Antibody Fv design against a KaiB domain protein

The target is a KaiB domain protein from Desulfobacterales, possibly one domain of a longer chain. The site spans several strands and their flanking helices and loops, mixing hydrophobic patches with charged side chains. All structures and binding outcomes here are computed predictions, not measurements.

Target sequence: MERYIFNLFIAGQDKVNKIAIKSLTSICEKYLKNNYELNIIDIEEHPEIADKKKIIAIPTLIKELPDPVQKIIGDLSDIKNLEIELGLENL

Starting design: VH: EVQLQQSGAELVRPGALVKLSCKASGFSNDDYIVHWVKQRPEQGLEWIGWILLGLGNTIYDPRFRGKASITADTSSNTAYLQLSSLTSEDAAVYYCATLIFLDDYALDYWGQGTTLTVSA VL: DIQMTQSPSSLFASLGGKVTITCKASQDIRNYLAWFQHKPGKGPRLLIHYASNLQPGIPSRFSGSGSGRDYSFSISNLEPEDIATYYCLQYYNPRTFGGGTKLEIK

Predicted starting complex, target first:
Amino acid sequence: MERYIFNLFIAGQDKVNKIAIKSLTSICEKYLKNNYELNIIDIEEHPEIADKKKIIAIPTLIKELPDPVQKIIGDLSDIKNLEIELGLENL
Amino acid sequence: EVQLQQSGAELVRPGALVKLSCKASGFSNDDYIVHWVKQRPEQGLEWIGWILLGLGNTIYDPRFRGKASITADTSSNTAYLQLSSLTSEDAAVYYCATLIFLDDYALDYWGQGTTLTVSA
Amino acid sequence: DIQMTQSPSSLFASLGGKVTITCKASQDIRNYLAWFQHKPGKGPRLLIHYASNLQPGIPSRFSGSGSGRDYSFSISNLEPEDIATYYCLQYYNPRTFGGGTKLEIK
Repeated sequence: MERYIFNLFIAGQDKVNKIAIKSLTSICEKYLKNNYELNIIDIEEHPEIADKKKIIAIPTLIKELPDPVQKIIGDLSDIKNLEIELGLENL
Repeated sequence: EVQLQQSGAELVRPGALVKLSCKASGFSNDDYIVHWVKQRPEQGLEWIGWILLGLGNTIYDPRFRGKASITADTSSNTAYLQLSSLTSEDAAVYYCATLIFLDDYALDYWGQGTTLTVSA
Repeated sequence: DIQMTQSPSSLFASLGGKVTITCKASQDIRNYLAWFQHKPGKGPRLLIHYASNLQPGIPSRFSGSGSGRDYSFSISNLEPEDIATYYCLQYYNPRTFGGGTKLEIK
């Protein structure tokens, strides 16, 4: 199984951000079983990162590994859709 | 300003159990990852594992499974490192840290360290 | 799991000189490698991430390079403040420190 690296960009304590964290973490535990890295970046604390990574909407999920890089912007609350977009349901 | 405040030094007996704490402040939300690192003078630094404070998910280095248990209290933004069946090999300074590594950006925040001494 | 072999374990050098420290990973770590400085009585300090990216505020005399399994860290124009122990850290899967290099300066 290839190594997965996720960078999740959020802002503050909005419920949509907390749901995004929960959804992503749930998927990682279901399919990846300790074969993932997760970084949670709050752009209110780190506004320079938003400029460097060109984050214009929150939440934004970037899958850095495996190749190719994927960027998923917006509502991450639909776990089934997120599984499909990341191709994890076929693992 | 982000700060990680660790609990004070501990002197414990072999075979005992100890619980070290790391309280975070200055974060704008309560969902972040805390890492634990062991430092011995002759063995250097060893990564133990991390916890996601908001949800309690953990990942461990295999060498510390069965020795270390990482937990959290989200209401107080505190992570804990529990060490069991203590031996002289567990005597070390233990650090908690927040580590963010992106390809074009990184940062590190470290606690002050907690010294654990295991008596004879 | 990923093993990191750091060399040398100790190093003696002169002020103004240059030193190089290496880390070899047991597998390809895709440049997910950091270098830390550790001084007695203090927490570690991140110097370099992603193999070669220097942290803000770290002098340009510190540098990192490498790819795949083989990585190097150099300090040029050595100063007394550089006396420390240096560690590599792979953060590809999940995290492993190298054994460290204790730098002494005359």

Binder residues are marked heavy or light, and unmarked residues belong to the target. Numbering is sequential along each chain. Substitutions are carried forward only where stated.

1. The first round changes N to T at heavy position 29 and R to Y at light position 30. The asparagine touches Q13 and hydrogen-bonds to D42; the arginine pairs with D67. The variant is predicted to bind less avidly than the starting design. Threonine merely rests against D42, tyrosine finds no steady partner, and heavy S28 loses a hydrogen bond to E45. Either substitution could be responsible.

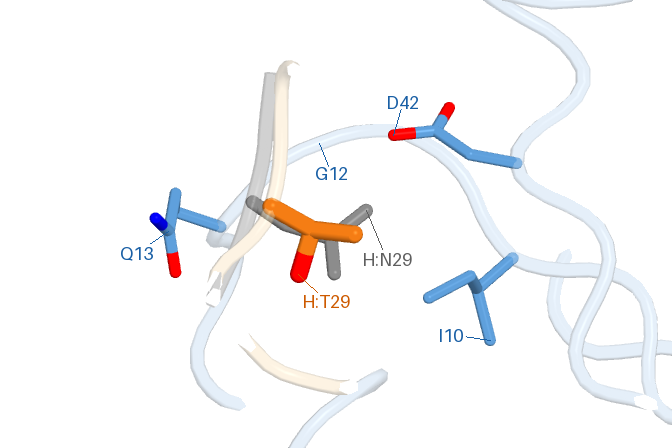
N to T at heavy 29 near Q13 and D42, with the old side chain gray, the new one orange and target residues blue. Throughout, dashed lines are the polar contacts of just the one model drawn; the text counts only contacts that most of the models share.

2. This round changes I to Q at heavy position 100, which grazes N39 through I41 and H46, and R to Y at light position 95, which pairs with E37. Affinity is expected to decrease. Glutamine hydrogen-bonds to the I40 backbone and tyrosine to E37, but these neutral bonds may not repay the lost salt bridge.

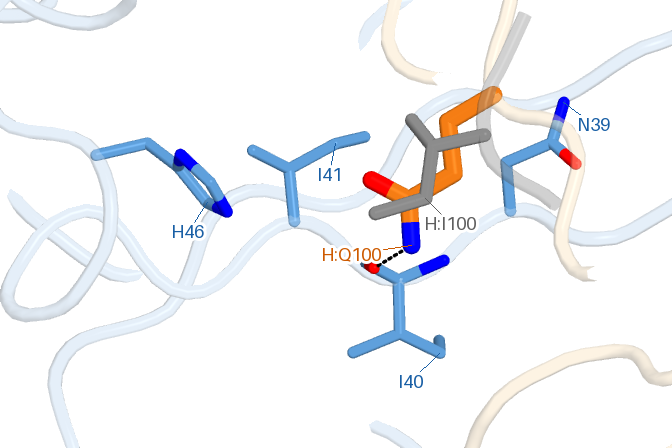
I to Q at heavy 100, with N39, I40, I41 and H46.

3. The substitutions are N to G at heavy position 29, which contacts Q13 and D42, and I to S at heavy position 59, which lies against Y36. The predicted grip neither tightens nor loosens. Both new residues only skim the target, suggesting that the old contacts are dispensable.

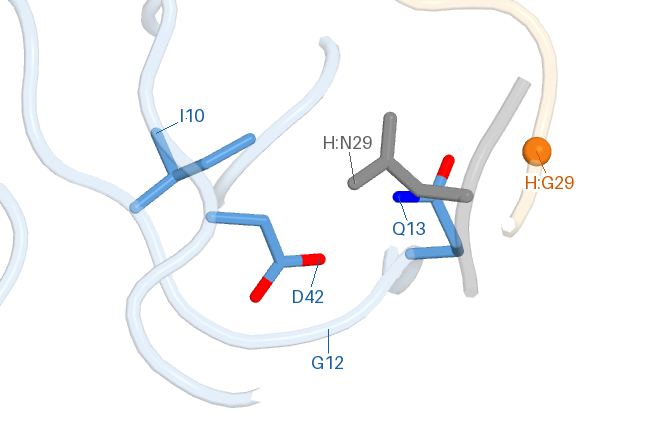
N to G at heavy 29, with Q13 and D42.

4. D to E at heavy position 104 comes with Y to V at light position 92. The aspartate pairs with K53, and the tyrosine lies against R3 and L65. The modelled binder appears to underperform the best design so far. Glutamate loses the salt bridge, while valine keeps only a backbone hydrogen bond to R3. Both acid length and ring packing may matter.

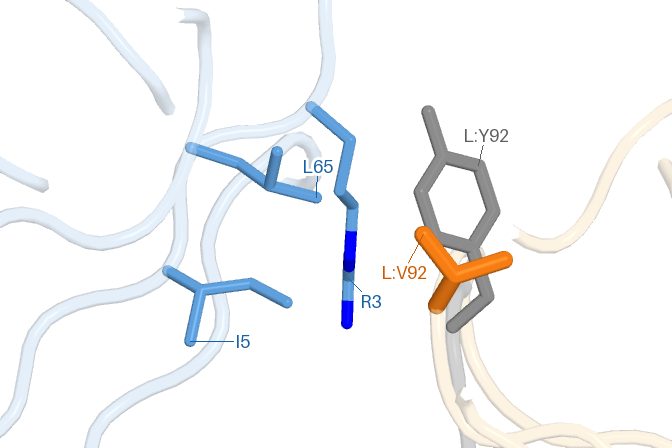
Y to V at light 92, with R3, I5 and L65.

5. This round changes S to V at heavy position 28, whose hydroxyl bonds to D42 and E45, and Y to W at light position 32, which touches I5 and L65. The variant is expected to bind less avidly than the best design so far. Valine retains the backbone hydrogen bonds but has no hydroxyl, and tryptophan adds contact with E64. A branched, nonpolar residue may suit the D42 and E45 patch poorly.

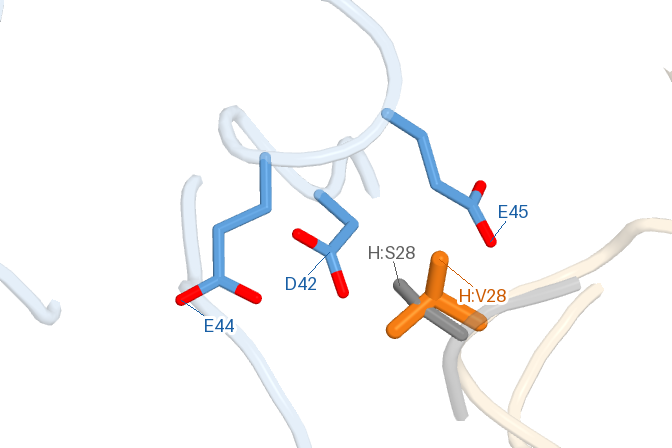
S to V at heavy 28, with D42, E44 and E45.

6. D to G at heavy position 31 accompanies Y to H at light position 92. The aspartate pairs with K18 and touches I21; the tyrosine covers R3 and L65. Affinity is predicted to fall. Glycine makes no lasting contact, and histidine keeps only the backbone bond to R3, so lost packing on both chains is a plausible cause.

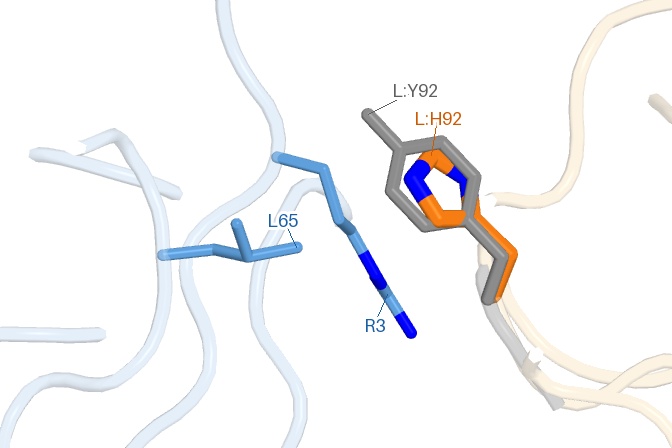
Y to H at light 92, with R3 and L65.

7. The sole substitution is L to T at heavy position 102, which rests on N7 and F9. The computed grip is about unchanged. Threonine keeps N7 but leaves F9, while heavy D103 gains contact with E64 and heavy D104 with K52, perhaps compensating.

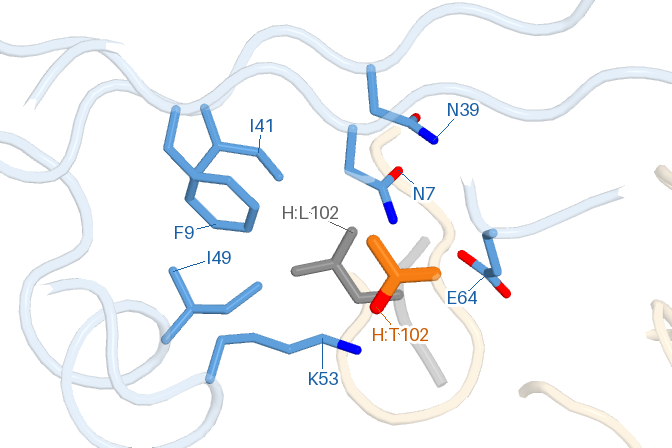
L to T at heavy 102, with N7, F9 and E64.

8. This round changes L to H at heavy position 52, N to H at heavy 57, L to F at heavy 102 and N to D at light 93. The old residues touch, respectively, I40, T25, the N7 and F9 pair, and R3. The modelled binder appears to fall far short of the best design so far. Phenylalanine adds I41 and I49, and aspartate pairs with R3, but packing on Y36 and L38 disappears. The histidines may disturb that region, though no substitution is isolated.

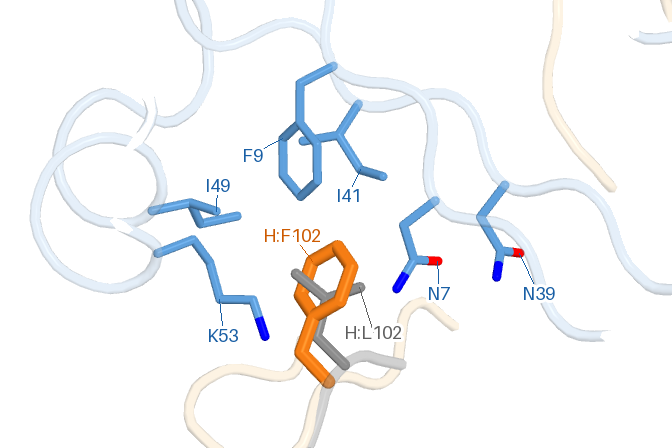
L to F at heavy 102, with N7, F9, I41 and I49.

9. The substitutions are D to M at heavy position 31, which contacts K18 and I21, and W to V at heavy position 50, which meets Y36. The variant is predicted to bind far less avidly than the best design so far. Methionine lies against I21 and I40, valine has no steady contact, and heavy I33 leaves L38. Removing the large ring may deprive neighbouring residues of support.

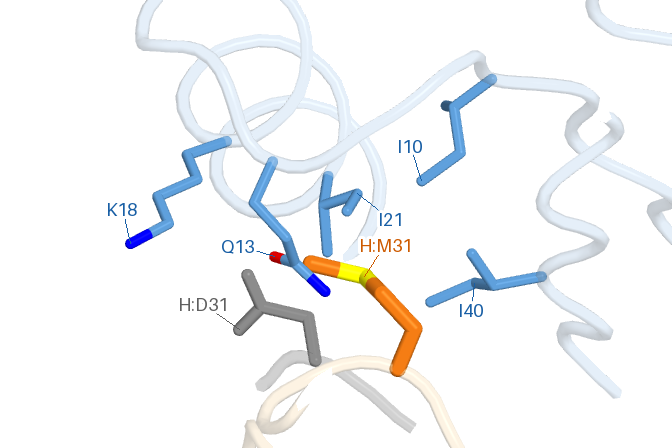
D to M at heavy 31, with K18, I21 and I40.

10. This round changes D to N at heavy position 103, which pairs with K53 but sits near the like-charged E64. Affinity is expected to stay about the same. Asparagine only brushes E64, and losing an attraction together with a repulsion plausibly evens out.

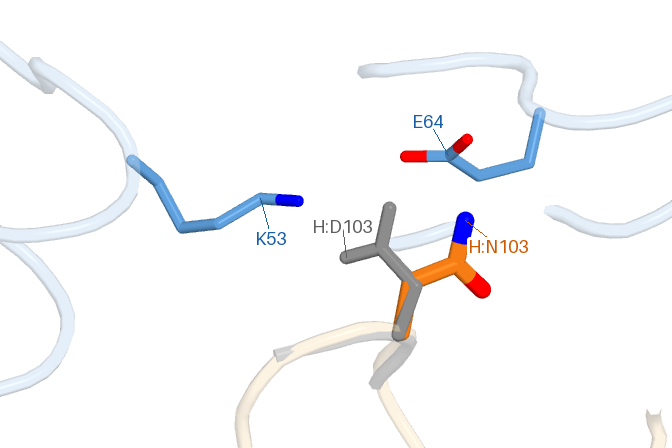
D to N at heavy 103, with K53 and E64.

11. D to Y at heavy position 31 comes with F to M at heavy position 101. The aspartate contacts K18 and I21; the phenylalanine grazes N39. The predicted grip tightens, and both substitutions are carried forward. Tyrosine lies against K18 and I21. Methionine stays marginal, but heavy I100 now meets H46 and heavy L102 reaches I41 and I49. Better packing seems to outweigh the lost salt bridges to K18.

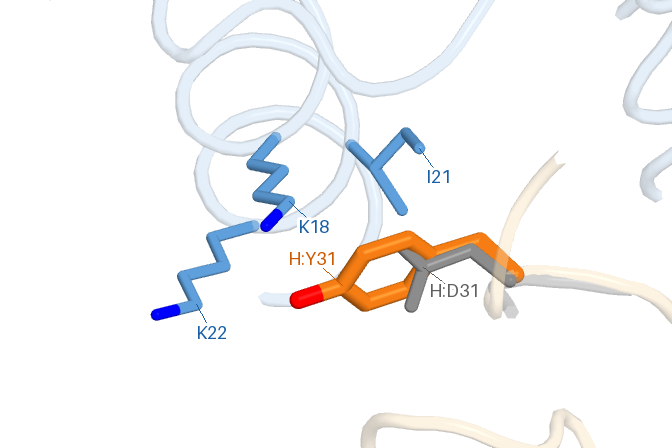
D to Y at heavy 31, with K18, I21 and K22.

12. This round changes S to Y at heavy position 28, I to V at heavy 33, I to W at heavy 59 and P to D at light 94. The serine bonds to Q13, D42 and E45, the isoleucines touch L38 and Y36 respectively, and the proline skims R3. The modelled binder appears to trail the best design so far by a wide margin. Tyrosine rests on E44 and E45 without hydrogen-bonding to them, valine hardly reaches L38, and tryptophan meets N34. Heavy L102 also loses packing, suggesting that the altered sizes shift the fit.

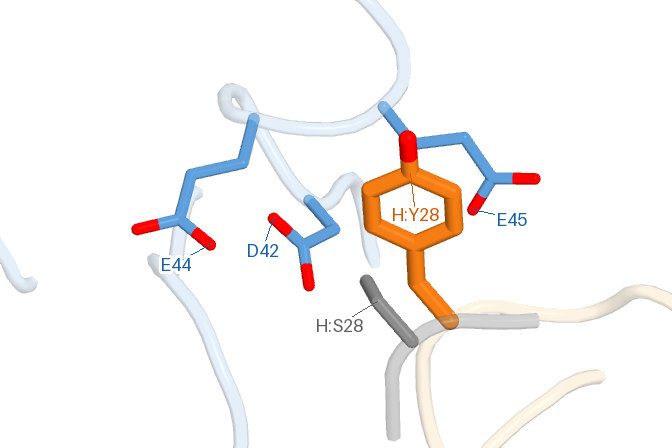
S to Y at heavy 28, with D42, E44 and E45.

13. The only substitution is I to R at heavy position 33, which rests against L38. The variant is predicted to bind more avidly than the best design so far, and is carried forward. Arginine forms a salt bridge with E37 and hydrogen-bonds to N39 and the L38 backbone. Its long, charged side chain apparently satisfies this polar stretch of strand well enough to offset packing lost at T25 and Y36.

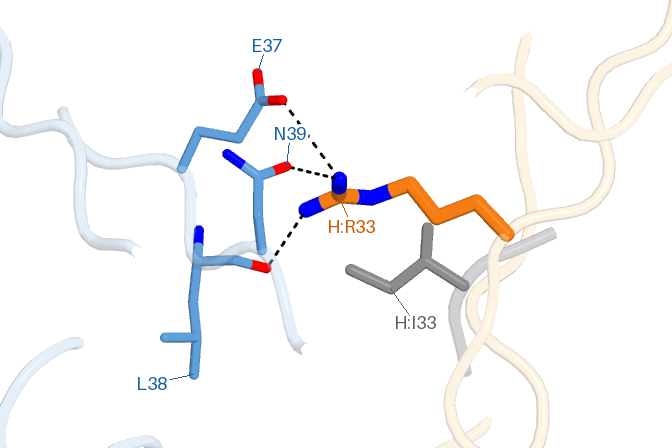
I to R at heavy 33, with E37, L38 and N39.

14. The substitutions are S to M at heavy position 28, Y to K at light 32, Y to M at light 91 and R to Y at light 95. The serine bonds to D42 and E45, light Y32 covers I5 and L65, light Y91 grazes E37, and the arginine pairs with E37. Affinity is predicted to drop sharply. Lysine pairs with E64 but leaves L65, and light Y95 offers E37 only a hydrogen bond. That lost charge and added bulk at heavy 28 may both contribute.

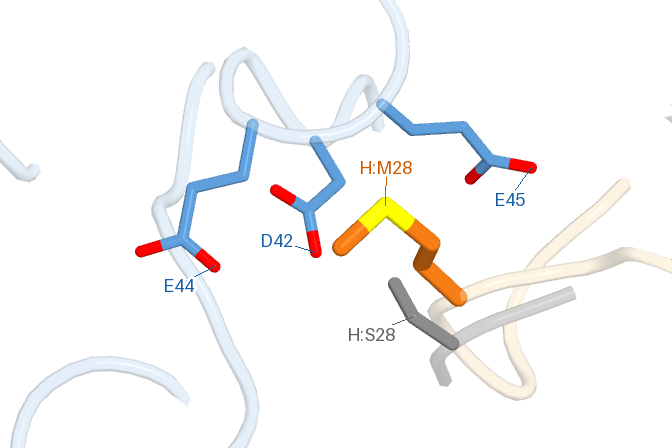
S to M at heavy 28, with D42, E44 and E45.

15. This round changes N to D at heavy position 29, D to T at heavy 30, N to M at heavy 57 and R to K at light 30. Heavy N29 contacts Q13 and D42, heavy D30 and heavy N57 scarcely reach the target, and light R30 meets L65 and D67. The predicted grip tightens, and all are carried forward. Aspartate hydrogen-bonds to H46 despite nearby E45, threonine bonds to Q13, methionine settles on T25, and lysine keeps only L65. Engaging two nearly idle positions may explain the gain, though credit cannot be divided.

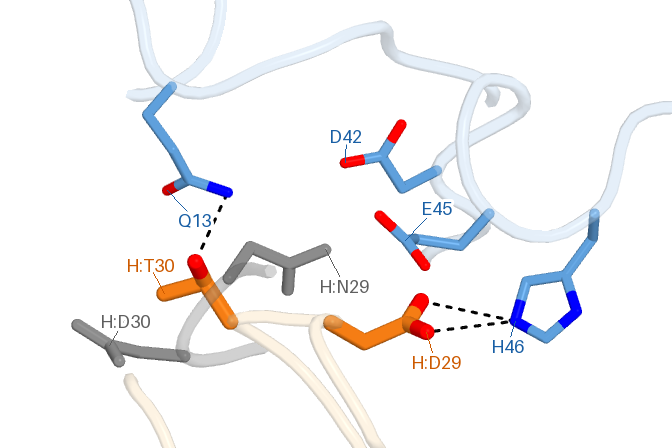
N to D at heavy 29 and D to T at heavy 30, with Q13, D42, E45 and H46.

16. R to E at heavy position 33 accompanies R to G at light position 95. Both arginines pair with E37. The modelled binder appears to greatly underperform the best design so far. No reliable bound arrangement emerges, so the new contacts are unknown. Removing both positive charges and placing an acid beside E37 presumably turns attraction into repulsion.

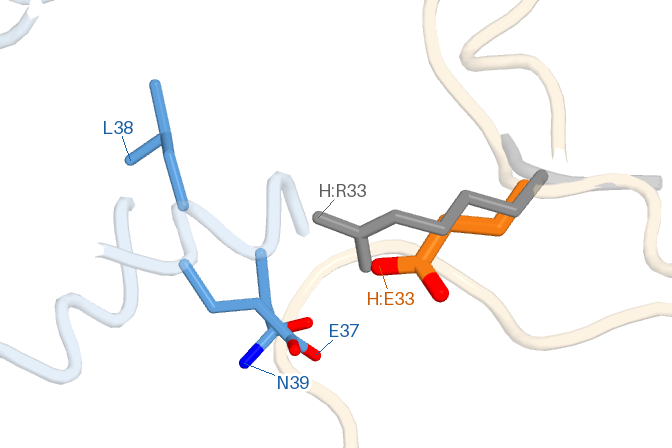
R to E at heavy 33, laid onto the earlier design's pose, with E37, L38 and N39.

17. This round changes F to Y at heavy position 27, which grazes H46, and R to F at light position 95, which pairs with E37. The variant is expected to bind less avidly than the best design so far. Neither ring holds a contact, and heavy R33 lies less closely against E37. The missing salt bridge is again the likely cause.

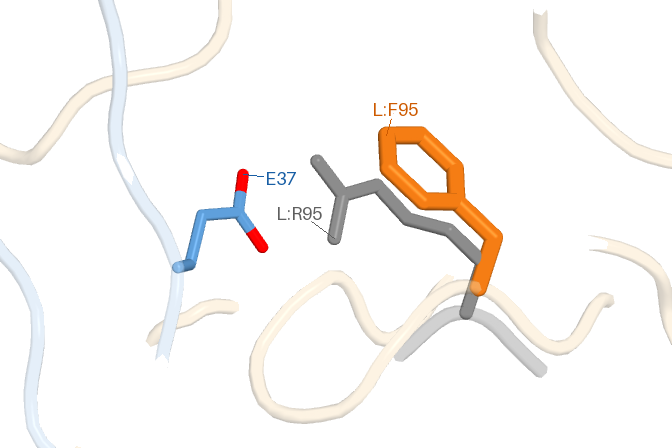
R to F at light 95, with E37.

The best design overall comes from round 15 and includes the substitutions of rounds 11 and 13. It is predicted to bind far better than the start.

Final design: VH: EVQLQQSGAELVRPGALVKLSCKASGFSDTYYRVHWVKQRPEQGLEWIGWILLGLGMTIYDPRFRGKASITADTSSNTAYLQLSSLTSEDAAVYYCATLIMLDDYALDYWGQGTTLTVSA VL: DIQMTQSPSSLFASLGGKVTITCKASQDIKNYLAWFQHKPGKGPRLLIHYASNLQPGIPSRFSGSGSGRDYSFSISNLEPEDIATYYCLQYYNPRTFGGGTKLEIK

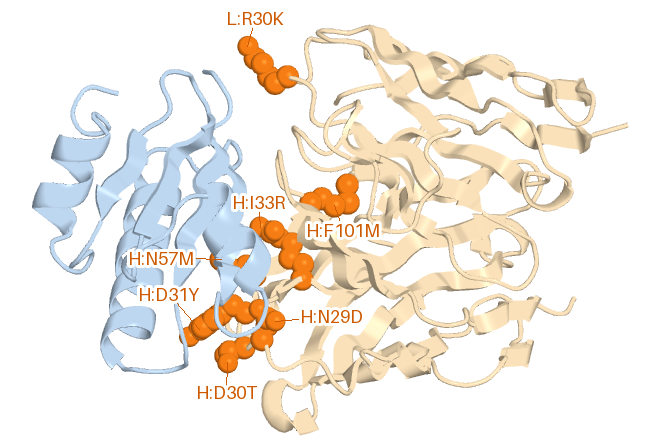
The final complex, with the target pale blue, the binder pale orange and side chains that differ from the start as orange spheres.

The predictions favor arginines around E37. Heavy R33 is the one gain isolated by a single substitution, and every variant replacing light R95 fares worse, although always alongside other changes. They also favor an aromatic residue at heavy 31 against I10, I21 and I40, hydrogen-bonding residues at heavy 29 and 30 for H46 and Q13, methionine at heavy 57 against T25, and tyrosines at light 32 and 92 over I5 and L65. These preferences rest on combined substitutions. Heavy L102, heavy D104 and heavy Y105 cover the surface around I49 and K53, while threonine at heavy 102 or asparagine at heavy 103 is tolerated in the starting design.

The predictions argue against removing positive charge near E37, enlarging heavy S28, or shrinking heavy W50 or light Y92. Salt bridges to K18 and D67 appear expendable when other contacts improve.